Side-chain preferences of an antibody Fv against a DUF4384 domain

The site on this DUF4384 domain-containing protein from Pseudomonadota poses a mixed chemical problem. Small and aliphatic side chains on its strands lie among glutamates, and the surrounding loops carry further acids. A binder must cover the nonpolar surface while leaving the nearby carboxylates with polar partners or access to water. The structures and binding effects described here come from prediction, not from measurement.

Target sequence: MEKDDTRRAMSYNAAVEAGLEPRTYEFKNVPEGVWAARLDFKVWSNKSAAGHLRCYFTSHADNSRYLLSAFRPTQPGSRRYSPKDDGIDFSQPGLNGQSFLLEVGRTAKGIVSWIGAEFDEDA

Starting Fv sequence: VH: EVKLEESGGGLVQAGGSMKLSCVASGFTLSDKYMNWVRQSPEKGLEWVAEIDKKSDGSATHYAESVKGRFSISRDDSRSTVYLQMNNLRAEDTGIYYCTRRNLLRSGGTKYWGQGTSVTVSS VL: DIVLTQSPASLAVSPGQRATISCRPSESVSSYSVSSMNWFQQKPGQPPKLLIYAASTLKSGVPARFTGSGSGTDFSLNIHPMEEDDIAMYFCQQGYDYPYTFGGGTKLEIK

Here is the predicted structure of the unmutated complex.
Amino acid sequence: MEKDDTRRAMSYNAAVEAGLEPRTYEFKNVPEGVWAARLDFKVWSNKSAAGHLRCYFTSHADNSRYLLSAFRPTQPGSRRYSPKDDGIDFSQPGLNGQSFLLEVGRTAKGIVSWIGAEFDEDA
Amino acid sequence: EVKLEESGGGLVQAGGSMKLSCVASGFTLSDKYMNWVRQSPEKGLEWVAEIDKKSDGSATHYAESVKGRFSISRDDSRSTVYLQMNNLRAEDTGIYYCTRRNLLRSGGTKYWGQGTSVTVSS
Amino acid sequence: DIVLTQSPASLAVSPGQRATISCRPSESVSSYSVSSMNWFQQKPGQPPKLLIYAASTLKSGVPARFTGSGSGTDFSLNIHPMEEDDIAMYFCQQGYDYPYTFGGGTKLEIK
């Protein structure tokens, strides 16, 4: 049985050098609601003052590729990188290759908001 | 395989008490939101109670119609959810389902038991 | 309490045609443009079976002829093409706020 990739989040350059193709992932036109996806890999980003974790998903519905970002820890004193409403800490190892239900919405201004995540028991 | 199996229903006089059990298998009970939902011809489907996952403090929530009379609880070592029903009324008659809610706020209720029948006679 | 007004109460549809069931909450069940609206099918002697959650997400294993849509206070379940296996009761349910509430149900039959 093939083992899951347990690698931790990497730098953007490391992902490119590994052939993972982060530029092919859509980040503006992400589906809303709840949808199933496999986590491909994760990239640390230092583009914001708070930092964030970019999570790269392949949708089970049509194999489209999407990027969702966890910004700032969700709890005081926490180093967790989770969706907006708390949930799975995507900075932990062992998640690559696993399937999730992703809850995604938008603010009143249309900004993508990653609200929640749950392991997909049907995958 | 996730399975939920209710038991403890039956005939009970108004004003009486009854305790329902729901044995859960295929998952860690304390990690999930567990609910009781009842169904009758007169009222249709009606949510009764919820107990939150342990990491959320195992908080309990009740429909107004049962608050103060019913108590939901959980025994993690037996993988069992309970519904203690006191001061029963005819309007409590119905089929009681044990359910497991999805963790996502919009994720619905995927798993239902077969139900146990409760009849409250006057 | 969020009251769900489900219509029609009964519906007969010819095989191959479209069945549409409406569910209207008394207040919004949506936040961040995500709706906590679910649809269940129930056949006699069985518990309800989840078909659609989050308004439009099809549960794994449910046929693609089931479609959920809507937001806020106006939701619908569409079945196309209608098949004999779809004869059942259908319920909407909101999971947005306590107490969680259900619609009154729709009996769907073959015409």

Numbering is sequential along each chain and follows no antibody scheme. In the starting design, CDR-H3 lies against the target strands, with heavy L104 on the nonpolar patch and heavy R100, R105 and K110 paired with acidic loop residues. The light chain flanks it with CDR-L1 and CDR-L2. Each step is made on the best design so far and compared with it.

Step 1 combines heavy L104M with light Y32W and is predicted to impair binding severely. Heavy L104 in CDR-H3 originally rests on target V34, L101, E103 and G116 through E118, while light Y32 in CDR-L1 hydrogen bonds to target K84 and the R106 backbone. The variant has no reliable pose, so its contacts cannot be read. The flexible methionine or the larger indole may fit poorly.

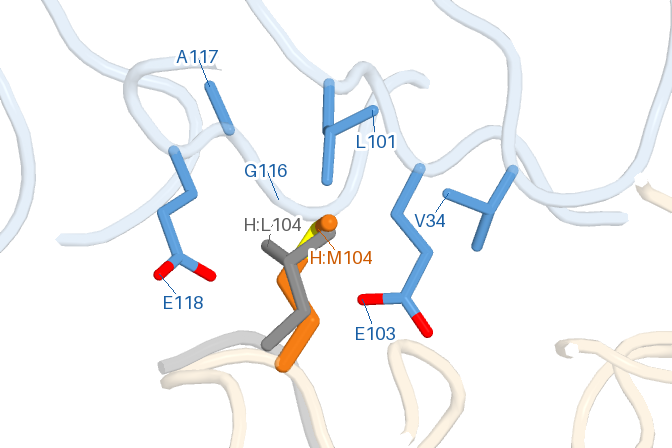
Heavy L104M near target V34, L101, E103 and E118, with the old side chain in gray, the new one in orange and target residues in blue. In every panel, a dashed line is a polar contact in that particular model; the discussion ignores those that don't recur across predictions.

Step 2 introduces heavy N102H and S106Y in CDR-H3, a pair predicted to impair binding. The histidine gains packing and a hydrogen bond with target E118, which the asparagine only grazes. The tyrosine, however, loses the serine's side-chain and backbone hydrogen bonds to target E103. That loss plausibly outweighs the gain.

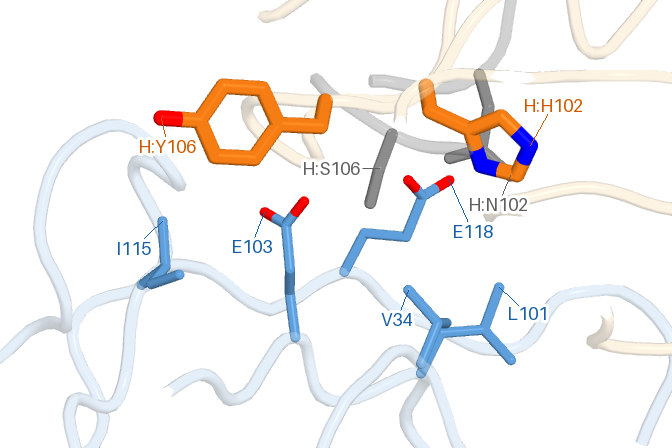
Heavy S106Y and N102H with target V34, L101, E103, I115 and E118.

With light A54I and S60G in step 3, binding is predicted to be greatly impaired. In CDR-L2, light A54 sits against target V34 and light S60 against target D122. No dependable pose emerges for the variant. Isoleucine may crowd a space suited to a methyl group, or glycine may loosen the loop.

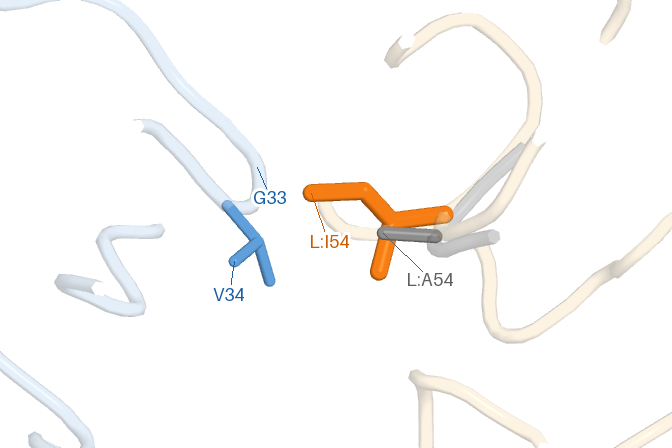
Light A54I, with the variant laid onto the earlier design's pose, beside target G33 and V34.

Step 4, heavy Y111R with light Y53F, leaves predicted binding about the same, and the starting design is kept. The CDR-H3 arginine trades the tyrosine's hydrogen bond to target E121 for a salt bridge with target D122. The framework phenylalanine stays on target V34 and also reaches L101, suggesting that the ring matters more here than the hydroxyl.

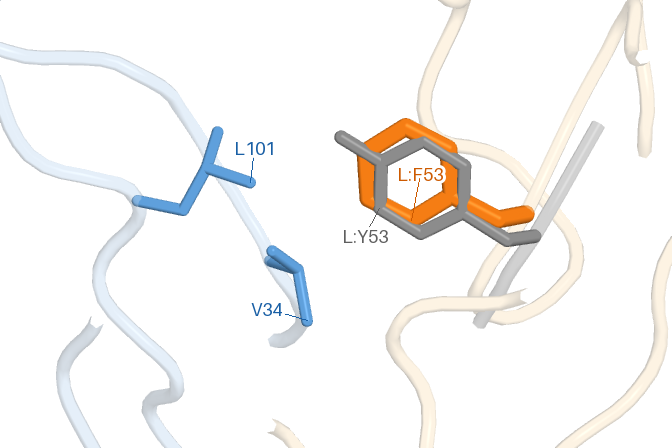
Light Y53F beside target V34 and L101.

Step 5 pairs heavy D52A with heavy N102L and is predicted to improve binding, so both substitutions are carried forward. The leucine packs against target E118, probably using the methylene groups that asparagine scarcely reaches, and heavy R100 gains a salt bridge to the same glutamate. Light S33 loses its hydrogen bonds. Heavy position 52 in CDR-H2 has no stable contact before or after, although removing an acid near an acidic surface could help. The contributions are not separated.

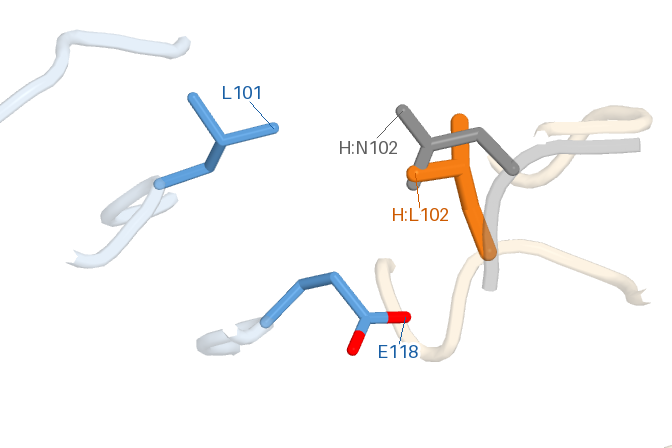
Heavy N102L beside target L101 and E118.

Heavy R105N and Y111I, in step 6, are predicted to impair binding. In the best design so far, heavy R105 lies on target I115 and bonds through its backbone to E103. Asparagine keeps that bond and adds others to target E103 and the I115 backbone, but carries no charge. Isoleucine gives up the hydrogen bonds that heavy Y111 now makes to target E121 and D122. The added polar contacts apparently do not compensate.

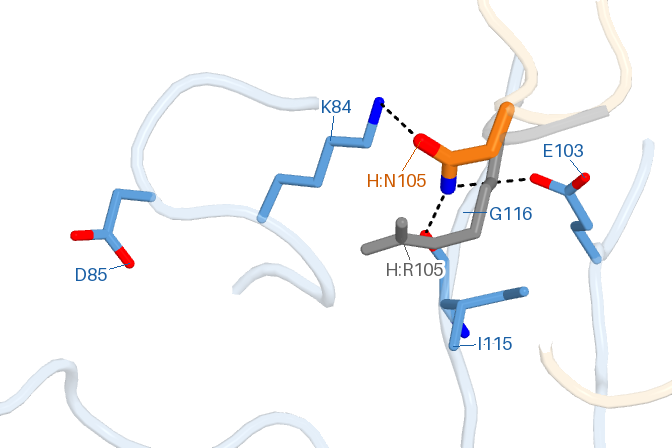
Heavy R105N among target K84, D85, E103, I115 and G116.

For step 7, the substitutions are heavy R105I and S106R, and the predicted effect is impaired binding. The pose shifts, and both positions lose their hydrogen bonds to target E103. The isoleucine meets target V34, while the arginine finds no lasting partner. Positive charge alone seems a poor replacement for the serine's close fit.

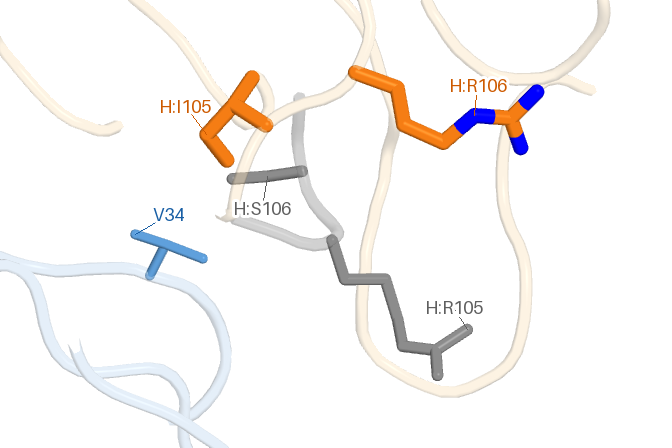
Heavy R105I and S106R near target V34, with the old binder laid onto the new pose.

Step 8 makes heavy K53Q and L103D, which together are predicted to impair binding. Glutamine in CDR-H2 removes the lysine's salt bridge to target D86. Aspartate in CDR-H3 keeps the leucine's packing and backbone hydrogen bond with target E118 but places a negative charge beside it. Both changes are likely to work against an acidic site.

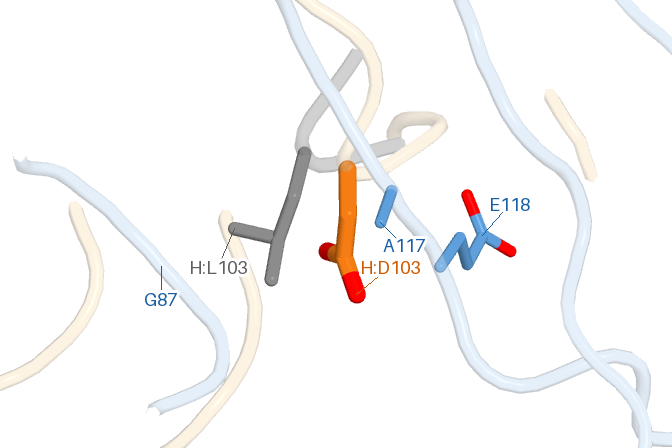
Heavy L103D with target G87, A117 and E118.

Heavy L102I and Y111F follow in step 9, with little predicted change in binding, and are not retained. Isoleucine only brushes target E118, and phenylalanine lacks the tyrosine's hydrogen bonds to target E121 and D122. Those bonds therefore appear dispensable, at least when an aromatic ring remains.

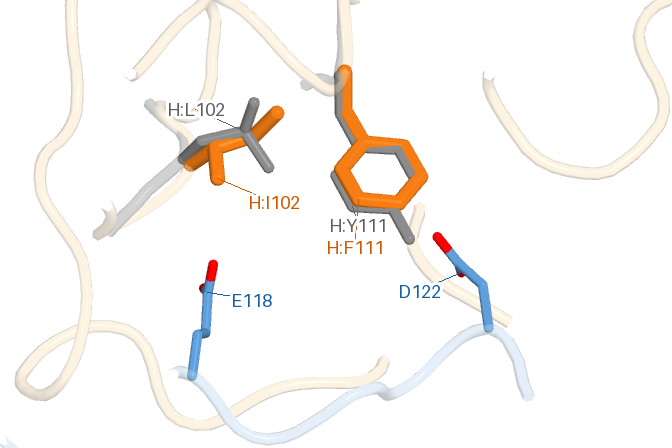
Heavy Y111F and L102I near target E118 and D122, with the old binder laid onto the new pose.

In step 10, heavy R100I with L104F is predicted to impair binding. Isoleucine abandons the arginine's salt bridges to target E118 and E121. Phenylalanine covers much the same patch as leucine, touching target L101 but no longer G116. The lost charge pairing is a plausible cause, although the ring may also fit less closely.

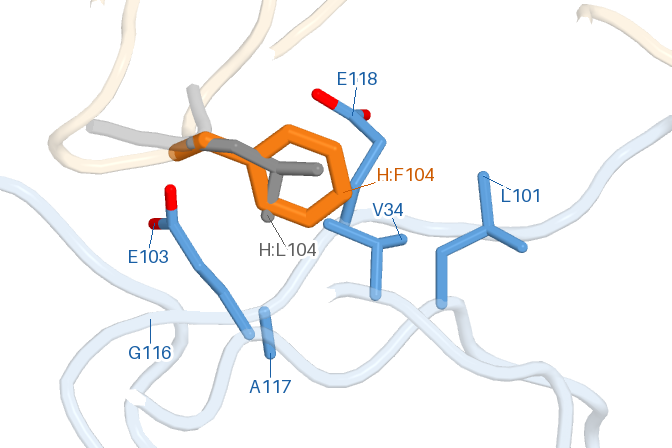
Heavy L104F against target V34, L101, E103, G116, A117 and E118.

Step 11 joins heavy R105Y to light Y53R, and predictions again indicate impaired binding. The new tyrosine preserves the backbone bond to target E103 and the packing on I115. The new arginine leaves target V34 and hardly reaches L101, where the ring of light Y53 covers both. A charged side chain probably suits this nonpolar surface poorly.

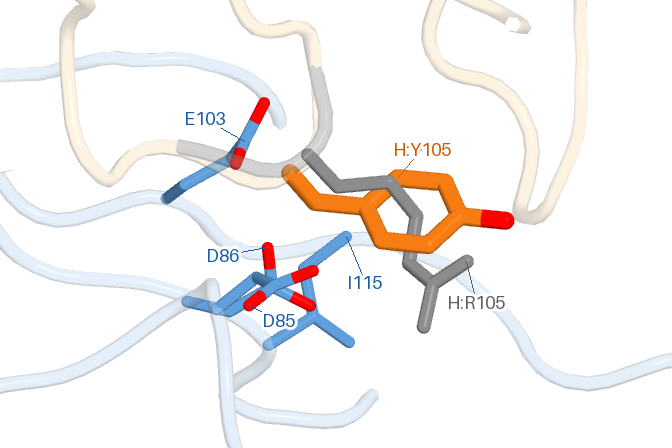
Heavy R105Y with target D85, D86, E103 and I115.

Heavy Y111L and light S33T make up step 12 and are predicted to impair binding. Threonine hydrogen bonds to target E32 and the R106 backbone, where serine has only a marginal contact. Leucine loses the tyrosine's bonds to target E121 and D122. Because phenylalanine loses them too without evident cost, the contacts do not fully explain the result, and ring shape may matter.

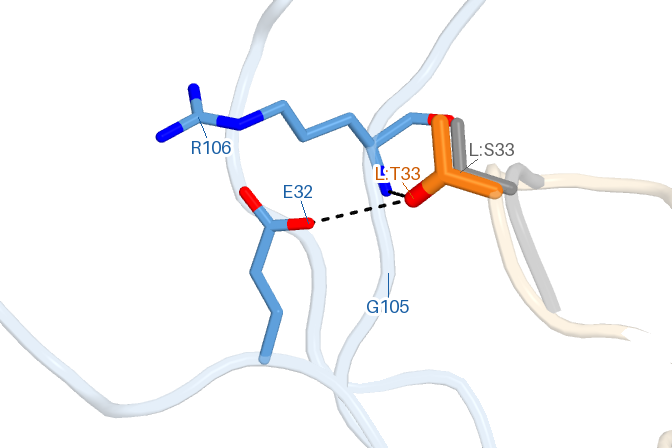
Light S33T beside target E32, G105 and R106.

Step 13, heavy S55K with R105K, is predicted to be roughly neutral and is not carried forward. Lysine at heavy 105 reproduces the arginine's contacts with target E103 and I115. The CDR-H2 lysine replaces a serine with no stable contact and approaches the like charge of target R80, which offers no obvious benefit.

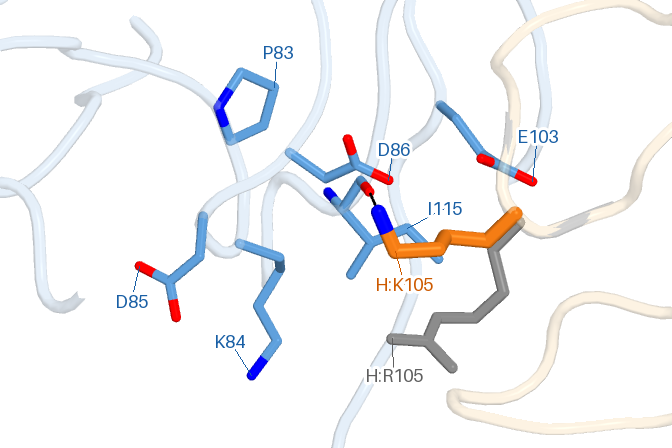
Heavy R105K near target K84, D85, D86, E103 and I115.

Heavy R100Y and R105Y, in step 14, produce no clear change in predicted binding, and the best design so far stands. Heavy Y100 replaces the salt bridges with a hydrogen bond to target E121, which also gains a salt bridge from heavy K32. Heavy Y105 keeps the backbone bond and packs against target K84, E103 and I115. Neither arginine seems essential, and the tolerance of heavy R105Y here points toward light Y53R as the liability in step 11.

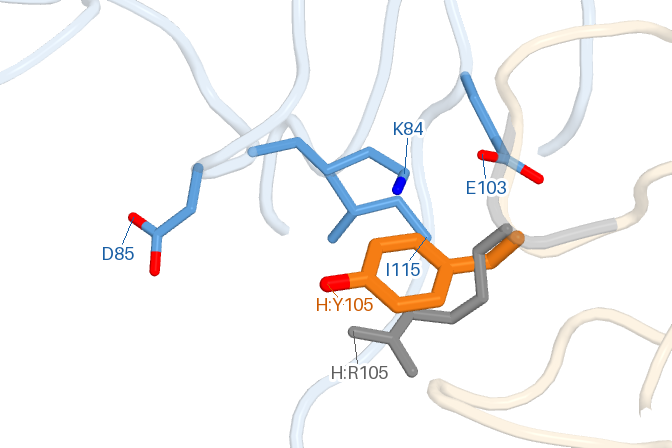
Heavy R105Y against target K84, D85, E103 and I115.

Step 15 changes CDR-L1 through light Y32R and S33G. The pair is predicted to improve binding and joins the best design so far. Arginine gives up the tyrosine's packing on target R106 and T107, but retains the backbone bond to R106 and the contact with I115 while adding a salt bridge to D85. Glycine, like the serine, makes little contact and may help the loop adjust. Heavy L102 and L104 now reach target L101, although heavy K32 and R100 release E118. The new salt bridge is a likely contributor, but its effect is not isolated.

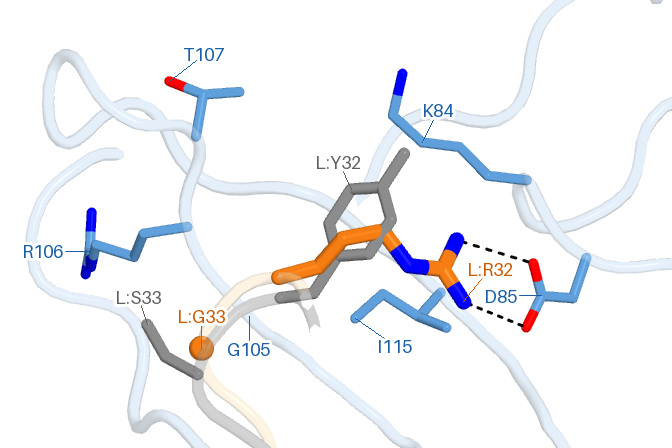
Light Y32R and S33G with target K84, D85, R106, T107 and I115.

In step 16, heavy K32W and K110R are predicted to impair binding substantially. The CDR-H1 tryptophan packs on target E121, which the lysine barely reaches, and the CDR-H3 arginine maintains the salt bridge to target D122. Heavy L103 loses its packing on target E118. These modest contact changes do not account for so large an effect.

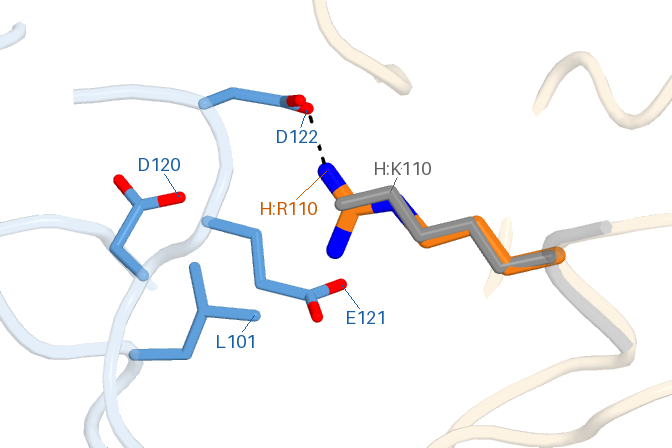
Heavy K110R near target L101, D120, E121 and D122.

Step 17 couples heavy K32W with L102G and is also predicted to impair binding. Tryptophan only skims target E118 and E121, while glycine removes the leucine's packing on target L101 and E118. Heavy S106 also loses its backbone bond to target E103, consistent with a less well supported CDR-H3. Heavy K32W appears in both this step and the previous one, so it may share the responsibility.

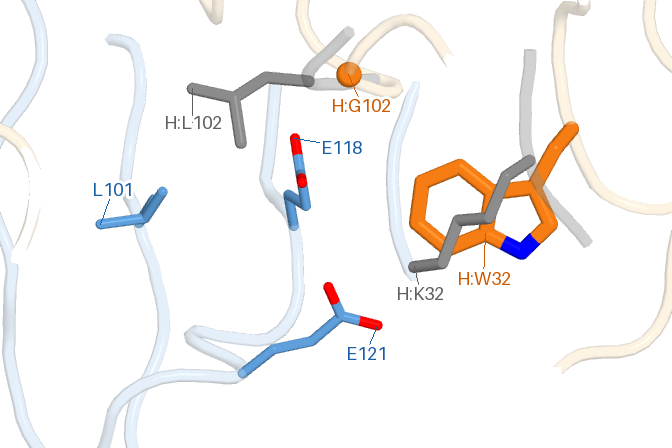
Heavy L102G and K32W with target L101, E118 and E121.

The best design overall is that of step 15, carrying heavy D52A and N102L with light Y32R and S33G. It is predicted to improve binding greatly over the start, with moderate confidence in the modelled interface.

Final Fv sequence: VH: EVKLEESGGGLVQAGGSMKLSCVASGFTLSDKYMNWVRQSPEKGLEWVAEIAKKSDGSATHYAESVKGRFSISRDDSRSTVYLQMNNLRAEDTGIYYCTRRLLLRSGGTKYWGQGTSVTVSS VL: DIVLTQSPASLAVSPGQRATISCRPSESVSSRGVSSMNWFQQKPGQPPKLLIYAASTLKSGVPARFTGSGSGTDFSLNIHPMEEDDIAMYFCQQGYDYPYTFGGGTKLEIK

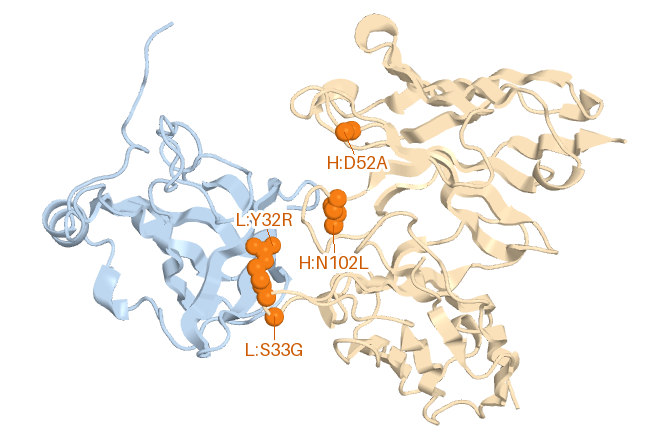
The final complex, with the target in pale blue, the binder in pale orange and side chains that differ from the start as orange spheres.

The predictions favor a nonpolar center with polar and basic partners around it, although paired substitutions leave each individual preference an inference. Leucines at heavy 102, 103 and 104 cover target L101, E118 and the neighboring strand surface, with isoleucine tolerated at 102. A ring at light 53 and the small light A54 suit target V34. Heavy S106 and the backbone of heavy 105 hold target E103, and position 105 accepts arginine, lysine or tyrosine. At the rim, the favored arrangement places light R32 at target D85, heavy K110 at D122, and arginine or tyrosine at heavy 100 near E121. Heavy 111 accepts tyrosine, phenylalanine or arginine.

The predictions disfavor designs with an acid beside target E118, a bulky residue at heavy 106, arginine at light 53, or a branched aliphatic residue at heavy 100 or 111. Replacing heavy L104, enlarging light A54, or placing tryptophan at position 32 of either chain also warrants caution, since each occurs in a variant with a large predicted loss of binding.